The target was the ascorbate-specific PTS system EIIA component from Coriobacteriia, a protein of the bacterial machinery that imports and phosphorylates sugars. The binder was an antibody Fv, one heavy and one light variable domain. The structures and the effects on binding described here are a prediction model's reasonable guesses; none was measured.

Target: MLKDLLTTDLVSIGAHAEDWREAVRVAGGLLERAGKCDSSYTDAMIASVEKFGPYMVLEEGIAMPHAQSDGNVSEPGICVVTLAEPVKFGHEEFDPVRVLIGICAPDPKAHLAALSELSVIFECEDVVDRLCACKSAEEVLATIEALL

Starting design: VH: DVQLQESGPSLVKPSQTLSLTCSVTGDSVGDRDWSWIRKFPGNRLEYMGFVYFFGAASYNPSLKSRISITRDTSKNQYYLDLNSVTTEDTATYYCANLWGSYWGQGTLVTVSA VL: DIVLTQSPATLSVTPGNSVSLSCRASQSVRRNLHWYQQKSHESPRLLIKYATRLESGIPSRFSGSGSGTDFTLSINSVETEDFGMYFCQQLTILGATFGGGTKLEIK

Folding the sequences together gives this model.
Amino acid sequence: MLKDLLTTDLVSIGAHAEDWREAVRVAGGLLERAGKCDSSYTDAMIASVEKFGPYMVLEEGIAMPHAQSDGNVSEPGICVVTLAEPVKFGHEEFDPVRVLIGICAPDPKAHLAALSELSVIFECEDVVDRLCACKSAEEVLATIEALL
Amino acid sequence: DVQLQESGPSLVKPSQTLSLTCSVTGDSVGDRDWSWIRKFPGNRLEYMGFVYFFGAASYNPSLKSRISITRDTSKNQYYLDLNSVTTEDTATYYCANLWGSYWGQGTLVTVSA
Amino acid sequence: DIVLTQSPATLSVTPGNSVSLSCRASQSVRRNLHWYQQKSHESPRLLIKYATRLESGIPSRFSGSGSGTDFTLSINSVETEDFGMYFCQQLTILGATFGGGTKLEIK
Repeated sequence: MLKDLLTTDLVSIGAHAEDWREAVRVAGGLLERAGKCDSSYTDAMIASVEKFGPYMVLEEGIAMPHAQSDGNVSEPGICVVTLAEPVKFGHEEFDPVRVLIGICAPDPKAHLAALSELSVIFECEDVVDRLCACKSAEEVLATIEALL
Repeated sequence: DVQLQESGPSLVKPSQTLSLTCSVTGDSVGDRDWSWIRKFPGNRLEYMGFVYFFGAASYNPSLKSRISITRDTSKNQYYLDLNSVTTEDTATYYCANLWGSYWGQGTLVTVSA
Repeated sequence: DIVLTQSPATLSVTPGNSVSLSCRASQSVRRNLHWYQQKSHESPRLLIKYATRLESGIPSRFSGSGSGTDFTLSINSVETEDFGMYFCQQLTILGATFGGGTKLEIK
């Protein structure tokens, strides 16, 4: 469940990033420090954008950093980052990004389960504005819980 | 320069499994999300499902009990299996990337006794 | 599930005239609404992404508008090669839905 995966140590409010690489490293760092993955998973997310473009920008204002795991993810993880300033990822339609929701999963089934729960949140048209208005990690968790 | 080609039977008997292959050239099947779409007589399109770059599949709920989409990155192919077909499954089947910028030519599959 | 309703089902037009095709979503899809053309014996062809963004190589007589639930594809000065089927499509992180289609035919 998304509620069980997201804890206050997996939230960063008003993070500063000068570019999309720094933004992805903030999200990856949360997952790494929580023991969900190692830094090679974060490197894989960055390398995939460098190779294929901003595939992780899936909704207006939202990036969902994720990559195929390769032995570098030990357990499912989800993190939320709100950015102090919007960041361009180079997406033709959905830039700039204001919120990152990072995902790691040790296998494809767990990965799909996380995406399925997140799709409920994206039904809320003002979800980005609501998340960016949060002043604490607890408010982010409460906001997400109310949308589920 | 990305090209998709459907292959498989043109005639399948009711109750059997319809199996199709999409061969991809000019791109790696492991790098994109790939879908199957079909067009019925009468020109209605139905999105059937797709396989994510990370290997899981997501299906149209109306087909979920009968459909499987898989891939083989070493052959650069992905596949459609549709179980327990009926004459209502007669359609032209297309493979395409999820965003619809590359399409196969389509293959007509007739389900008939 | 999101349902896309296209109207009219058939639209007859004399070449040179302009037309508008409608797609209505059962709930908001924001700008995640795309338009396809399919001529007889051809694969579908992407025309418009994100309601308004013209795909590379598509003639400028095609345009899209709308957001949320109501969307329009417009064709200025219809040409004979424009006759065929037109579909709207909604795309999410879990999959897609097509509308029922509008047949554009010569009057």

Residues were numbered sequentially along each chain. In the starting model, the heavy chain sat mostly on a greasy helical surface. Tyr52, Phe53, Phe54 and Ala56, all in CDR2, lay against target residues that included Pro108, Leu112 and Leu115, with Phe53 reaching over the loop at Tyr55 and His66 to Gln68. Asp31 in CDR1 touched the target's Phe52.

The light chain covered a more acidic area. Arg30, Arg31 and Asn32 in CDR1 met the target's Glu125, Glu60, Glu93 and Glu59. The framework residue Lys49 paired with Glu92, and Tyr50 in CDR2 lay across His91 to Phe94. In CDR3, Ile93 and Leu94 touched the helices around Leu115 and Ser119.

## Variant 1: heavy phenylalanine 54 to aspartate

Heavy phenylalanine 54 to aspartate was evaluated for its effect on binding to the target, and the predicted call was strongly unfavorable. In the running best, here the starting design, Phe54 lay in CDR2 against the target's Gln68, Pro108, His111 and Leu115. Asp54 hydrogen-bonded to His111 but no longer touched Pro108 or Leu115. The likely reason is that a small, charged side chain was a poor replacement for an aromatic ring on a greasy surface. The starting design remained the running best.

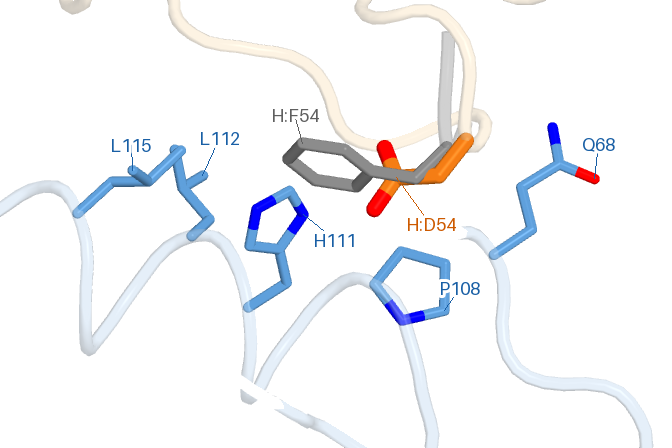
Heavy phenylalanine 54 (gray) changed to aspartate (orange), with target residues Gln68, Pro108, His111, Leu112 and Leu115 in blue. The close-ups each come from a single predicted structure, whose polar contacts are dashed; the text goes by what most predictions agree on, which may be fewer bonds.

## Variant 2: heavy alanine 56 to glutamine, light arginine 53 to isoleucine

The variant with heavy alanine 56 to glutamine and light arginine 53 to isoleucine looked like a far worse binder than the running best, by prediction. Ala56 had been a small contact in heavy CDR2, against the target's Pro108 and Leu112, while Arg53 in light CDR2 had lain along Glu92. The model did not settle on a trustworthy arrangement for the variant, so it offered no new contacts to compare. Glutamine may have been too bulky and polar for its spot, and isoleucine gave up a positive charge beside an acidic residue, but the two effects could not be separated. Neither substitution was kept.

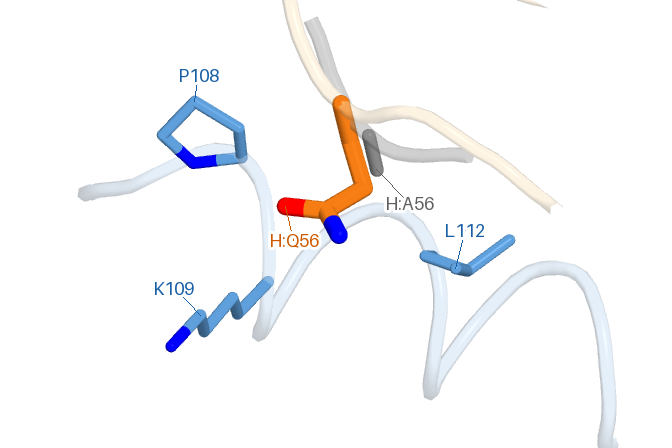
Heavy alanine 56 changed to glutamine, with target residues Pro108, Lys109 and Leu112.

## Variant 3: light threonine 52 to lysine, light glycine 95 to serine

In the presence of light threonine 52 to lysine and light glycine 95 to serine, binding to the target appeared enhanced in the prediction. Neither position, one in CDR2 and the other in CDR3, held a steady target contact before or after. The changes showed up elsewhere: heavy Phe54 picked up His66 and light Leu94 picked up Leu115, while heavy Tyr52 let go of Leu115, heavy Phe54 of Pro108, and light Ser28 of its hydrogen bond to Glu125. That mixed exchange does not explain the gain, and the pair was never split. Both substitutions were carried forward into a new running best.

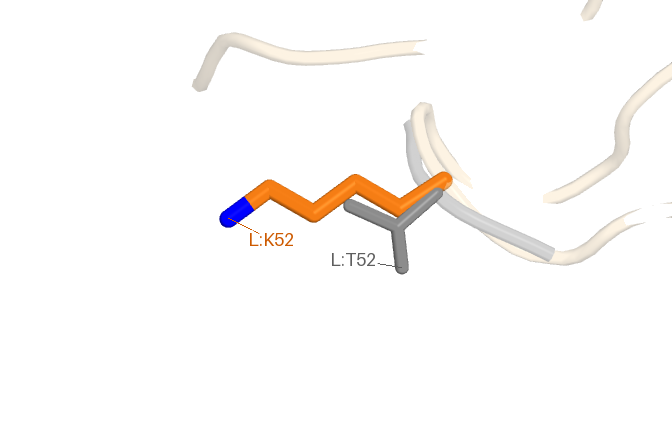
Light threonine 52 changed to lysine, with no target residue close enough to be drawn.

## Variant 4: light arginine 30 to serine, light tyrosine 50 to arginine

Light arginine 30 to serine with light tyrosine 50 to arginine: predicted call, far worse. In the running best, Arg30 formed a salt bridge with the target's Glu59, hydrogen-bonded to the backbone of Phe122 and lay against Glu125. Tyr50 covered His91, Glu92, Glu93 and Phe94. The variant's pose was too uncertain for its contacts to be read. Serine is short and uncharged, so losing the Arg30 salt bridge is a plausible part of the cause, but this pairing could not divide the blame. The running best did not change.

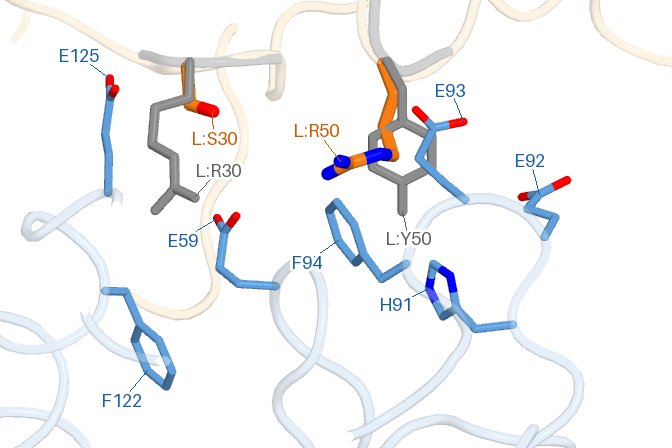
Light arginine 30 to serine and tyrosine 50 to arginine, laid onto the earlier design's pose, with target residues Glu59, His91, Glu92, Glu93, Phe94, Phe122 and Glu125.

## Variant 5: heavy glycine 100 to asparagine

If heavy glycine 100 to asparagine was introduced into the binder, binding to the target was predicted to improve. This CDR3 position made no steady contact with the target as glycine, and made none as asparagine. The one recorded difference lay in the other chain, where light Ser28 regained a hydrogen bond to Glu125. How a heavy-chain change would bring that about is not evident from the contacts, so the gain stayed largely unexplained. Asn100 joined the running best.

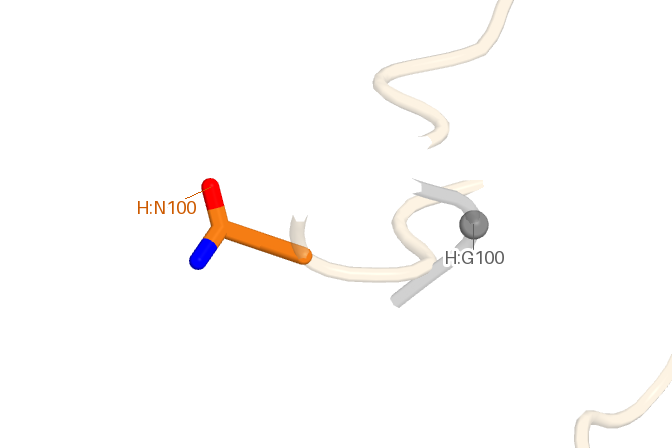
Heavy glycine 100 changed to asparagine, with the old binder laid onto the new pose and no target residue close enough to be drawn.

## Variant 6: light tyrosine 50 to serine

Re: light tyrosine 50 to serine on this binder, it was predicted to bind the target much more loosely. Tyr50 had spanned His91, Glu92, Glu93 and Phe94, whereas Ser50 touched only Glu93. Nearby, Arg31 lost its salt bridge with Glu93 and Lys49 lost its own with Glu92, although Arg53 gained contact with Glu93. Serine was probably too small to replace the surface that the tyrosine ring had covered. Tyr50 stayed.

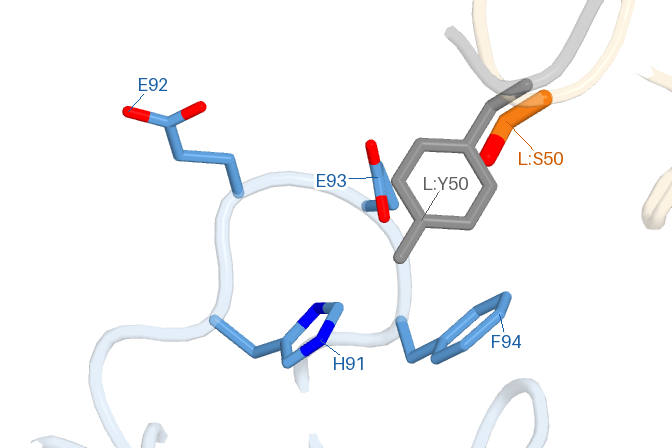
Light tyrosine 50 changed to serine, with target residues His91, Glu92, Glu93 and Phe94.

## Variant 7: light tyrosine 50 to arginine

Light tyrosine 50 to arginine, this time alone, was evaluated for its effect on binding to the target, and the predicted call was unfavorable. Arg50 formed a salt bridge with Glu93 and still touched Phe94, but it lost His91 and Glu92. Arg31 gave up its salt bridge with Glu93, and Arg53 exchanged a hydrogen bond to the backbone of Glu92 for a salt bridge with that residue. A reasonable inference is that the new charge largely duplicated pairing already present, at the cost of an aromatic ring. The running best kept its tyrosine.

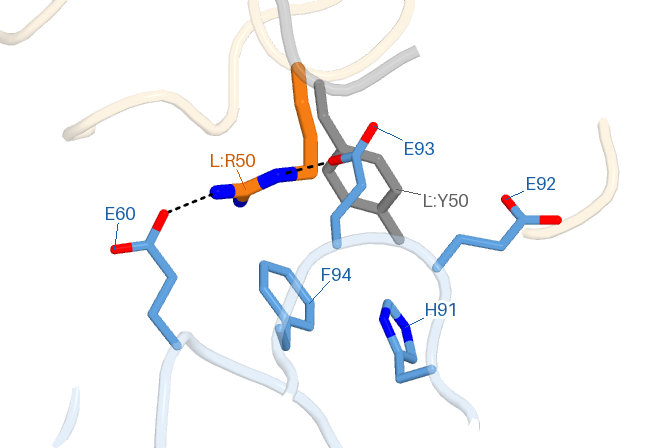
Light tyrosine 50 changed to arginine, with target residues Glu60, His91, Glu92, Glu93 and Phe94.

## Variant 8: light tyrosine 50 to tryptophan

The light tyrosine 50 to tryptophan variant looked like neither a better nor a worse binder than the running best, again by prediction. Trp50 touched the same four residues as Tyr50: His91, Glu92, Glu93 and Phe94. Both side chains are aromatic, which probably explains why one could stand in for the other, and the larger ring added no new contact. With nothing gained, the substitution was not carried forward.

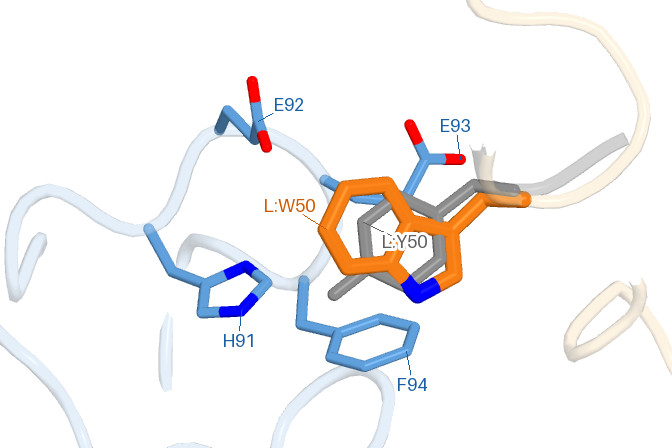
Light tyrosine 50 changed to tryptophan, with target residues His91, Glu92, Glu93 and Phe94.

## Variant 9: light asparagine 32 to histidine

In the presence of light asparagine 32 to histidine, predicted binding to the target appeared enhanced. Asn32, in CDR1, had a single hydrogen bond to Glu59. His32 kept a hydrogen bond to that residue and also lay against both Glu59 and Phe94. Light Tyr50 lost its contact with Glu92 and Leu94 its contact with Ser119, so the exchange was not free. The likely advantage was a ring that could meet the aromatic Phe94 while remaining polar enough for Glu59. His32 was carried forward into the running best.

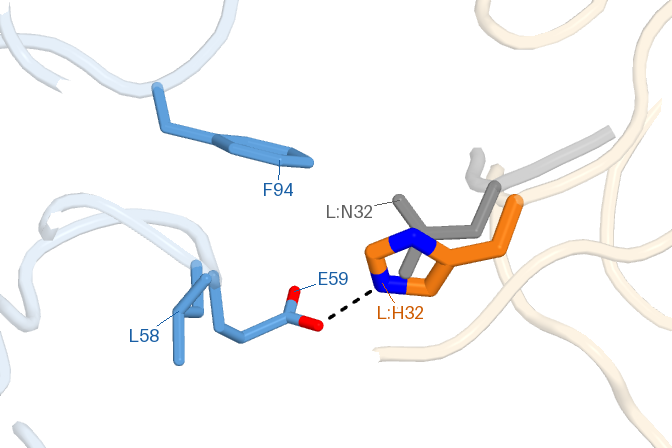
Light asparagine 32 changed to histidine, with target residues Leu58, Glu59 and Phe94.

## Variant 10: heavy phenylalanine 53 to tyrosine

Heavy phenylalanine 53 to tyrosine: predicted call, worse. Phe53, in CDR2, had touched the target's Tyr55, His66, Ala67 and Gln68. Tyr53 kept the last three but lost Tyr55. The substitution adds only a hydroxyl group, so the extra size or polarity was probably poorly accommodated there. Phe53 was retained.

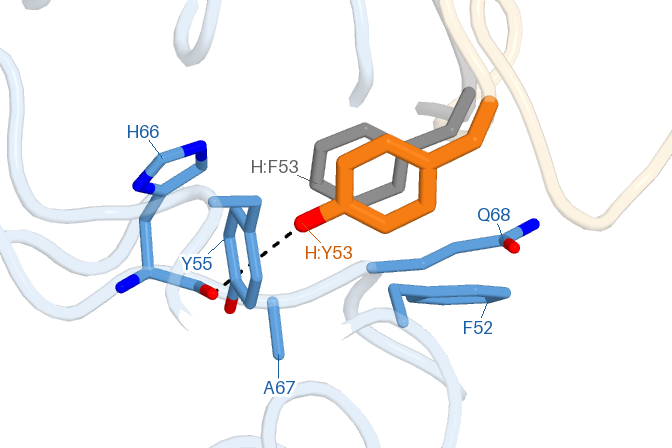
Heavy phenylalanine 53 changed to tyrosine, with target residues Phe52, Tyr55, His66, Ala67 and Gln68.

## Variant 11: heavy phenylalanine 54 to asparagine, light arginine 30 to isoleucine

If heavy phenylalanine 54 to asparagine and light arginine 30 to isoleucine were introduced into the binder together, binding to the target was predicted to weaken greatly. Phe54 had been touching Gln68, Pro108, His111, Leu112 and Leu115, and Arg30 had held Glu59, Glu125 and the backbone of Phe122. No reliable pose emerged for the variant. Asparagine put a polar group where a greasy ring had been, and isoleucine removed a charge facing acidic residues; either could have hurt, and their shares are unknown. Both original residues stayed.

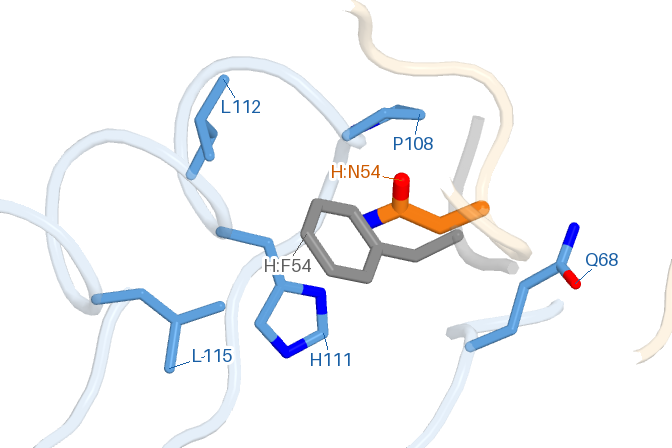
Heavy phenylalanine 54 changed to asparagine, with target residues Gln68, Pro108, His111, Leu112 and Leu115.

## Variant 12: heavy glycine 30 to arginine

Re: heavy glycine 30 to arginine on this binder, it was predicted to bind the target just like the running best. Gly30, in CDR1, only grazed the target's Gln68, and Arg30 did no more. The long, charged side chain found no acidic partner in the model, which fits the lack of effect. The glycine was left in place.

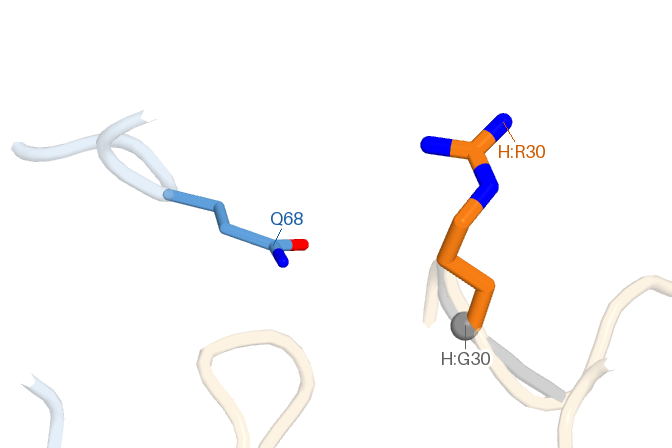
Heavy glycine 30 changed to arginine, with target residue Gln68.

## Variant 13: light arginine 31 to lysine, light tyrosine 50 to lysine

Light arginine 31 to lysine with light tyrosine 50 to lysine was evaluated for its effect on binding to the target, and the predicted call was strongly unfavorable. Arg31 had formed salt bridges with Glu60 and Glu93, while Lys31 held no steady contact. Lys50 touched only Glu93, giving up His91 and Phe94. Lys49 also lost its salt bridge with Glu92, and Arg53 its hydrogen bond to that residue's backbone. Positive charge alone evidently did not preserve these contacts, though the pair leaves each substitution's share open. Neither was kept.

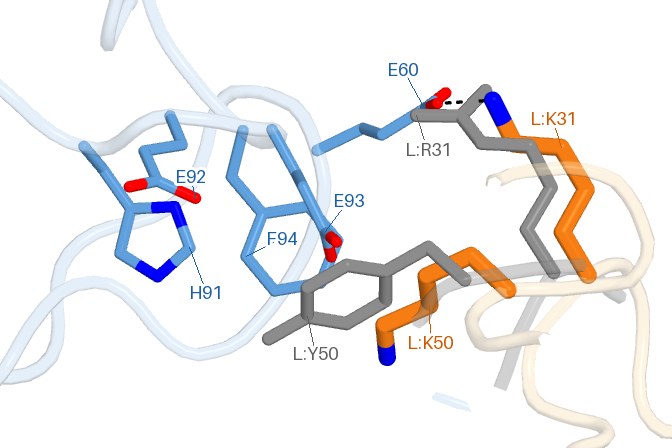
Light arginine 31 and tyrosine 50 both changed to lysine, with target residues Glu60, His91, Glu92, Glu93 and Phe94.

## Variant 14: light arginine 31 to aspartate

The light arginine 31 to aspartate variant looked, in the prediction, like a far worse binder than the running best. Arg31's salt bridges with Glu60 and Glu93 disappeared, and Asp31 made no steady contact with the target. The inference is simple: a negative side chain would be repelled by the two glutamates that had attracted the arginine. Arg31 stayed.

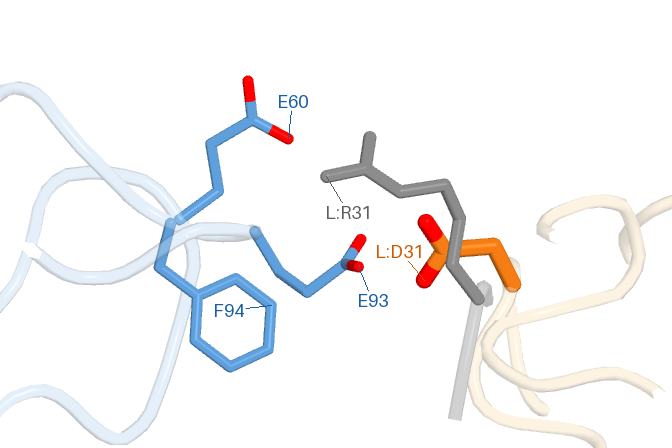
Light arginine 31 changed to aspartate, with target residues Glu60, Glu93 and Phe94.

## Variant 15: heavy glycine 30 to arginine, light tyrosine 50 to phenylalanine

In the presence of heavy glycine 30 to arginine and light tyrosine 50 to phenylalanine, predicted binding to the target appeared unaffected. Heavy Arg30 made only marginal contact with Gln68 and Asp70. Phe50 held the same His91, Glu93 and Phe94 as the tyrosine, and light Leu94 regained Ser119. Keeping an aromatic ring at light position 50 probably mattered more than keeping its hydroxyl. Neither substitution was carried forward.

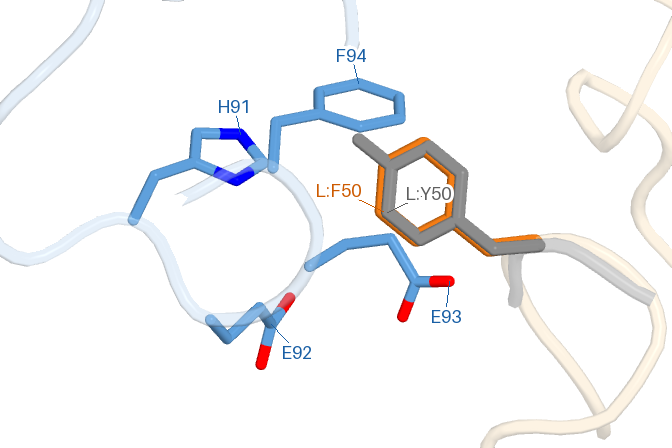
Light tyrosine 50 changed to phenylalanine, with target residues His91, Glu92, Glu93 and Phe94.

## The final design

The overall best was the running best that stood after light asparagine 32 to histidine. It differed from the start by light Lys52, Ser95 and His32 and heavy Asn100, and it was predicted to bind far better than the starting design, with a confidently modelled interface.

Final design: VH: DVQLQESGPSLVKPSQTLSLTCSVTGDSVGDRDWSWIRKFPGNRLEYMGFVYFFGAASYNPSLKSRISITRDTSKNQYYLDLNSVTTEDTATYYCANLWNSYWGQGTLVTVSA VL: DIVLTQSPATLSVTPGNSVSLSCRASQSVRRHLHWYQQKSHESPRLLIKYAKRLESGIPSRFSGSGSGTDFTLSINSVETEDFGMYFCQQLTILSATFGGGTKLEIK

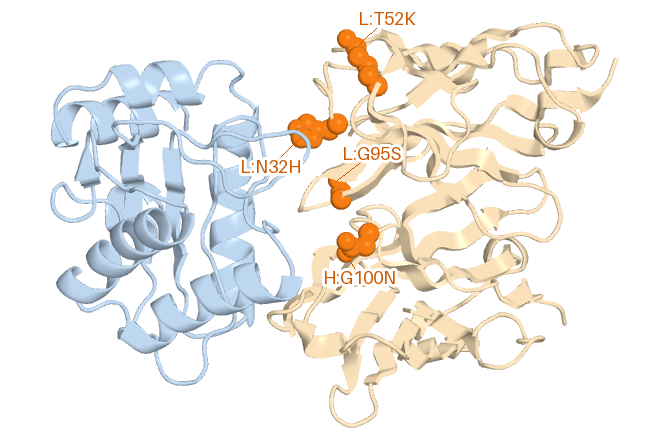
The whole final complex, with the target in pale blue, the binder in pale orange, and the side chains that differ from the start as orange spheres.

## What this target wants from a binder

The predictions favor a greasy heavy CDR2 set against a positively charged and aromatic light chain. Heavy position 54 favors phenylalanine against Pro108, His111, Leu112 and Leu115: aspartate alone was far worse, and asparagine failed in company. Position 53 favors phenylalanine over tyrosine. Small Ala56 is a sensible default, though its only test was shared with another change.

On the light chain, position 31 favors arginine for Glu60 and Glu93. Aspartate should be avoided, and lysine is doubtful, having been tried only alongside a change at Tyr50. Position 50 favors an aromatic ring over His91 and Phe94. Tryptophan matched tyrosine, phenylalanine appeared to do so as well, and serine and arginine fell short. Position 32 favors histidine, which can engage both Glu59 and Phe94. Arg30 and Arg53 are best kept for their acidic neighbors, although neither was tested alone.

Light Lys52 with Ser95, and heavy Asn100, are worth keeping because the predictions improved with them, but the contacts do not show why. Heavy position 30 offered little either way. Above all, the predictions advise against putting polar groups on the greasy helical surface, negative charge beside the glutamates, or a non-aromatic side chain at light position 50.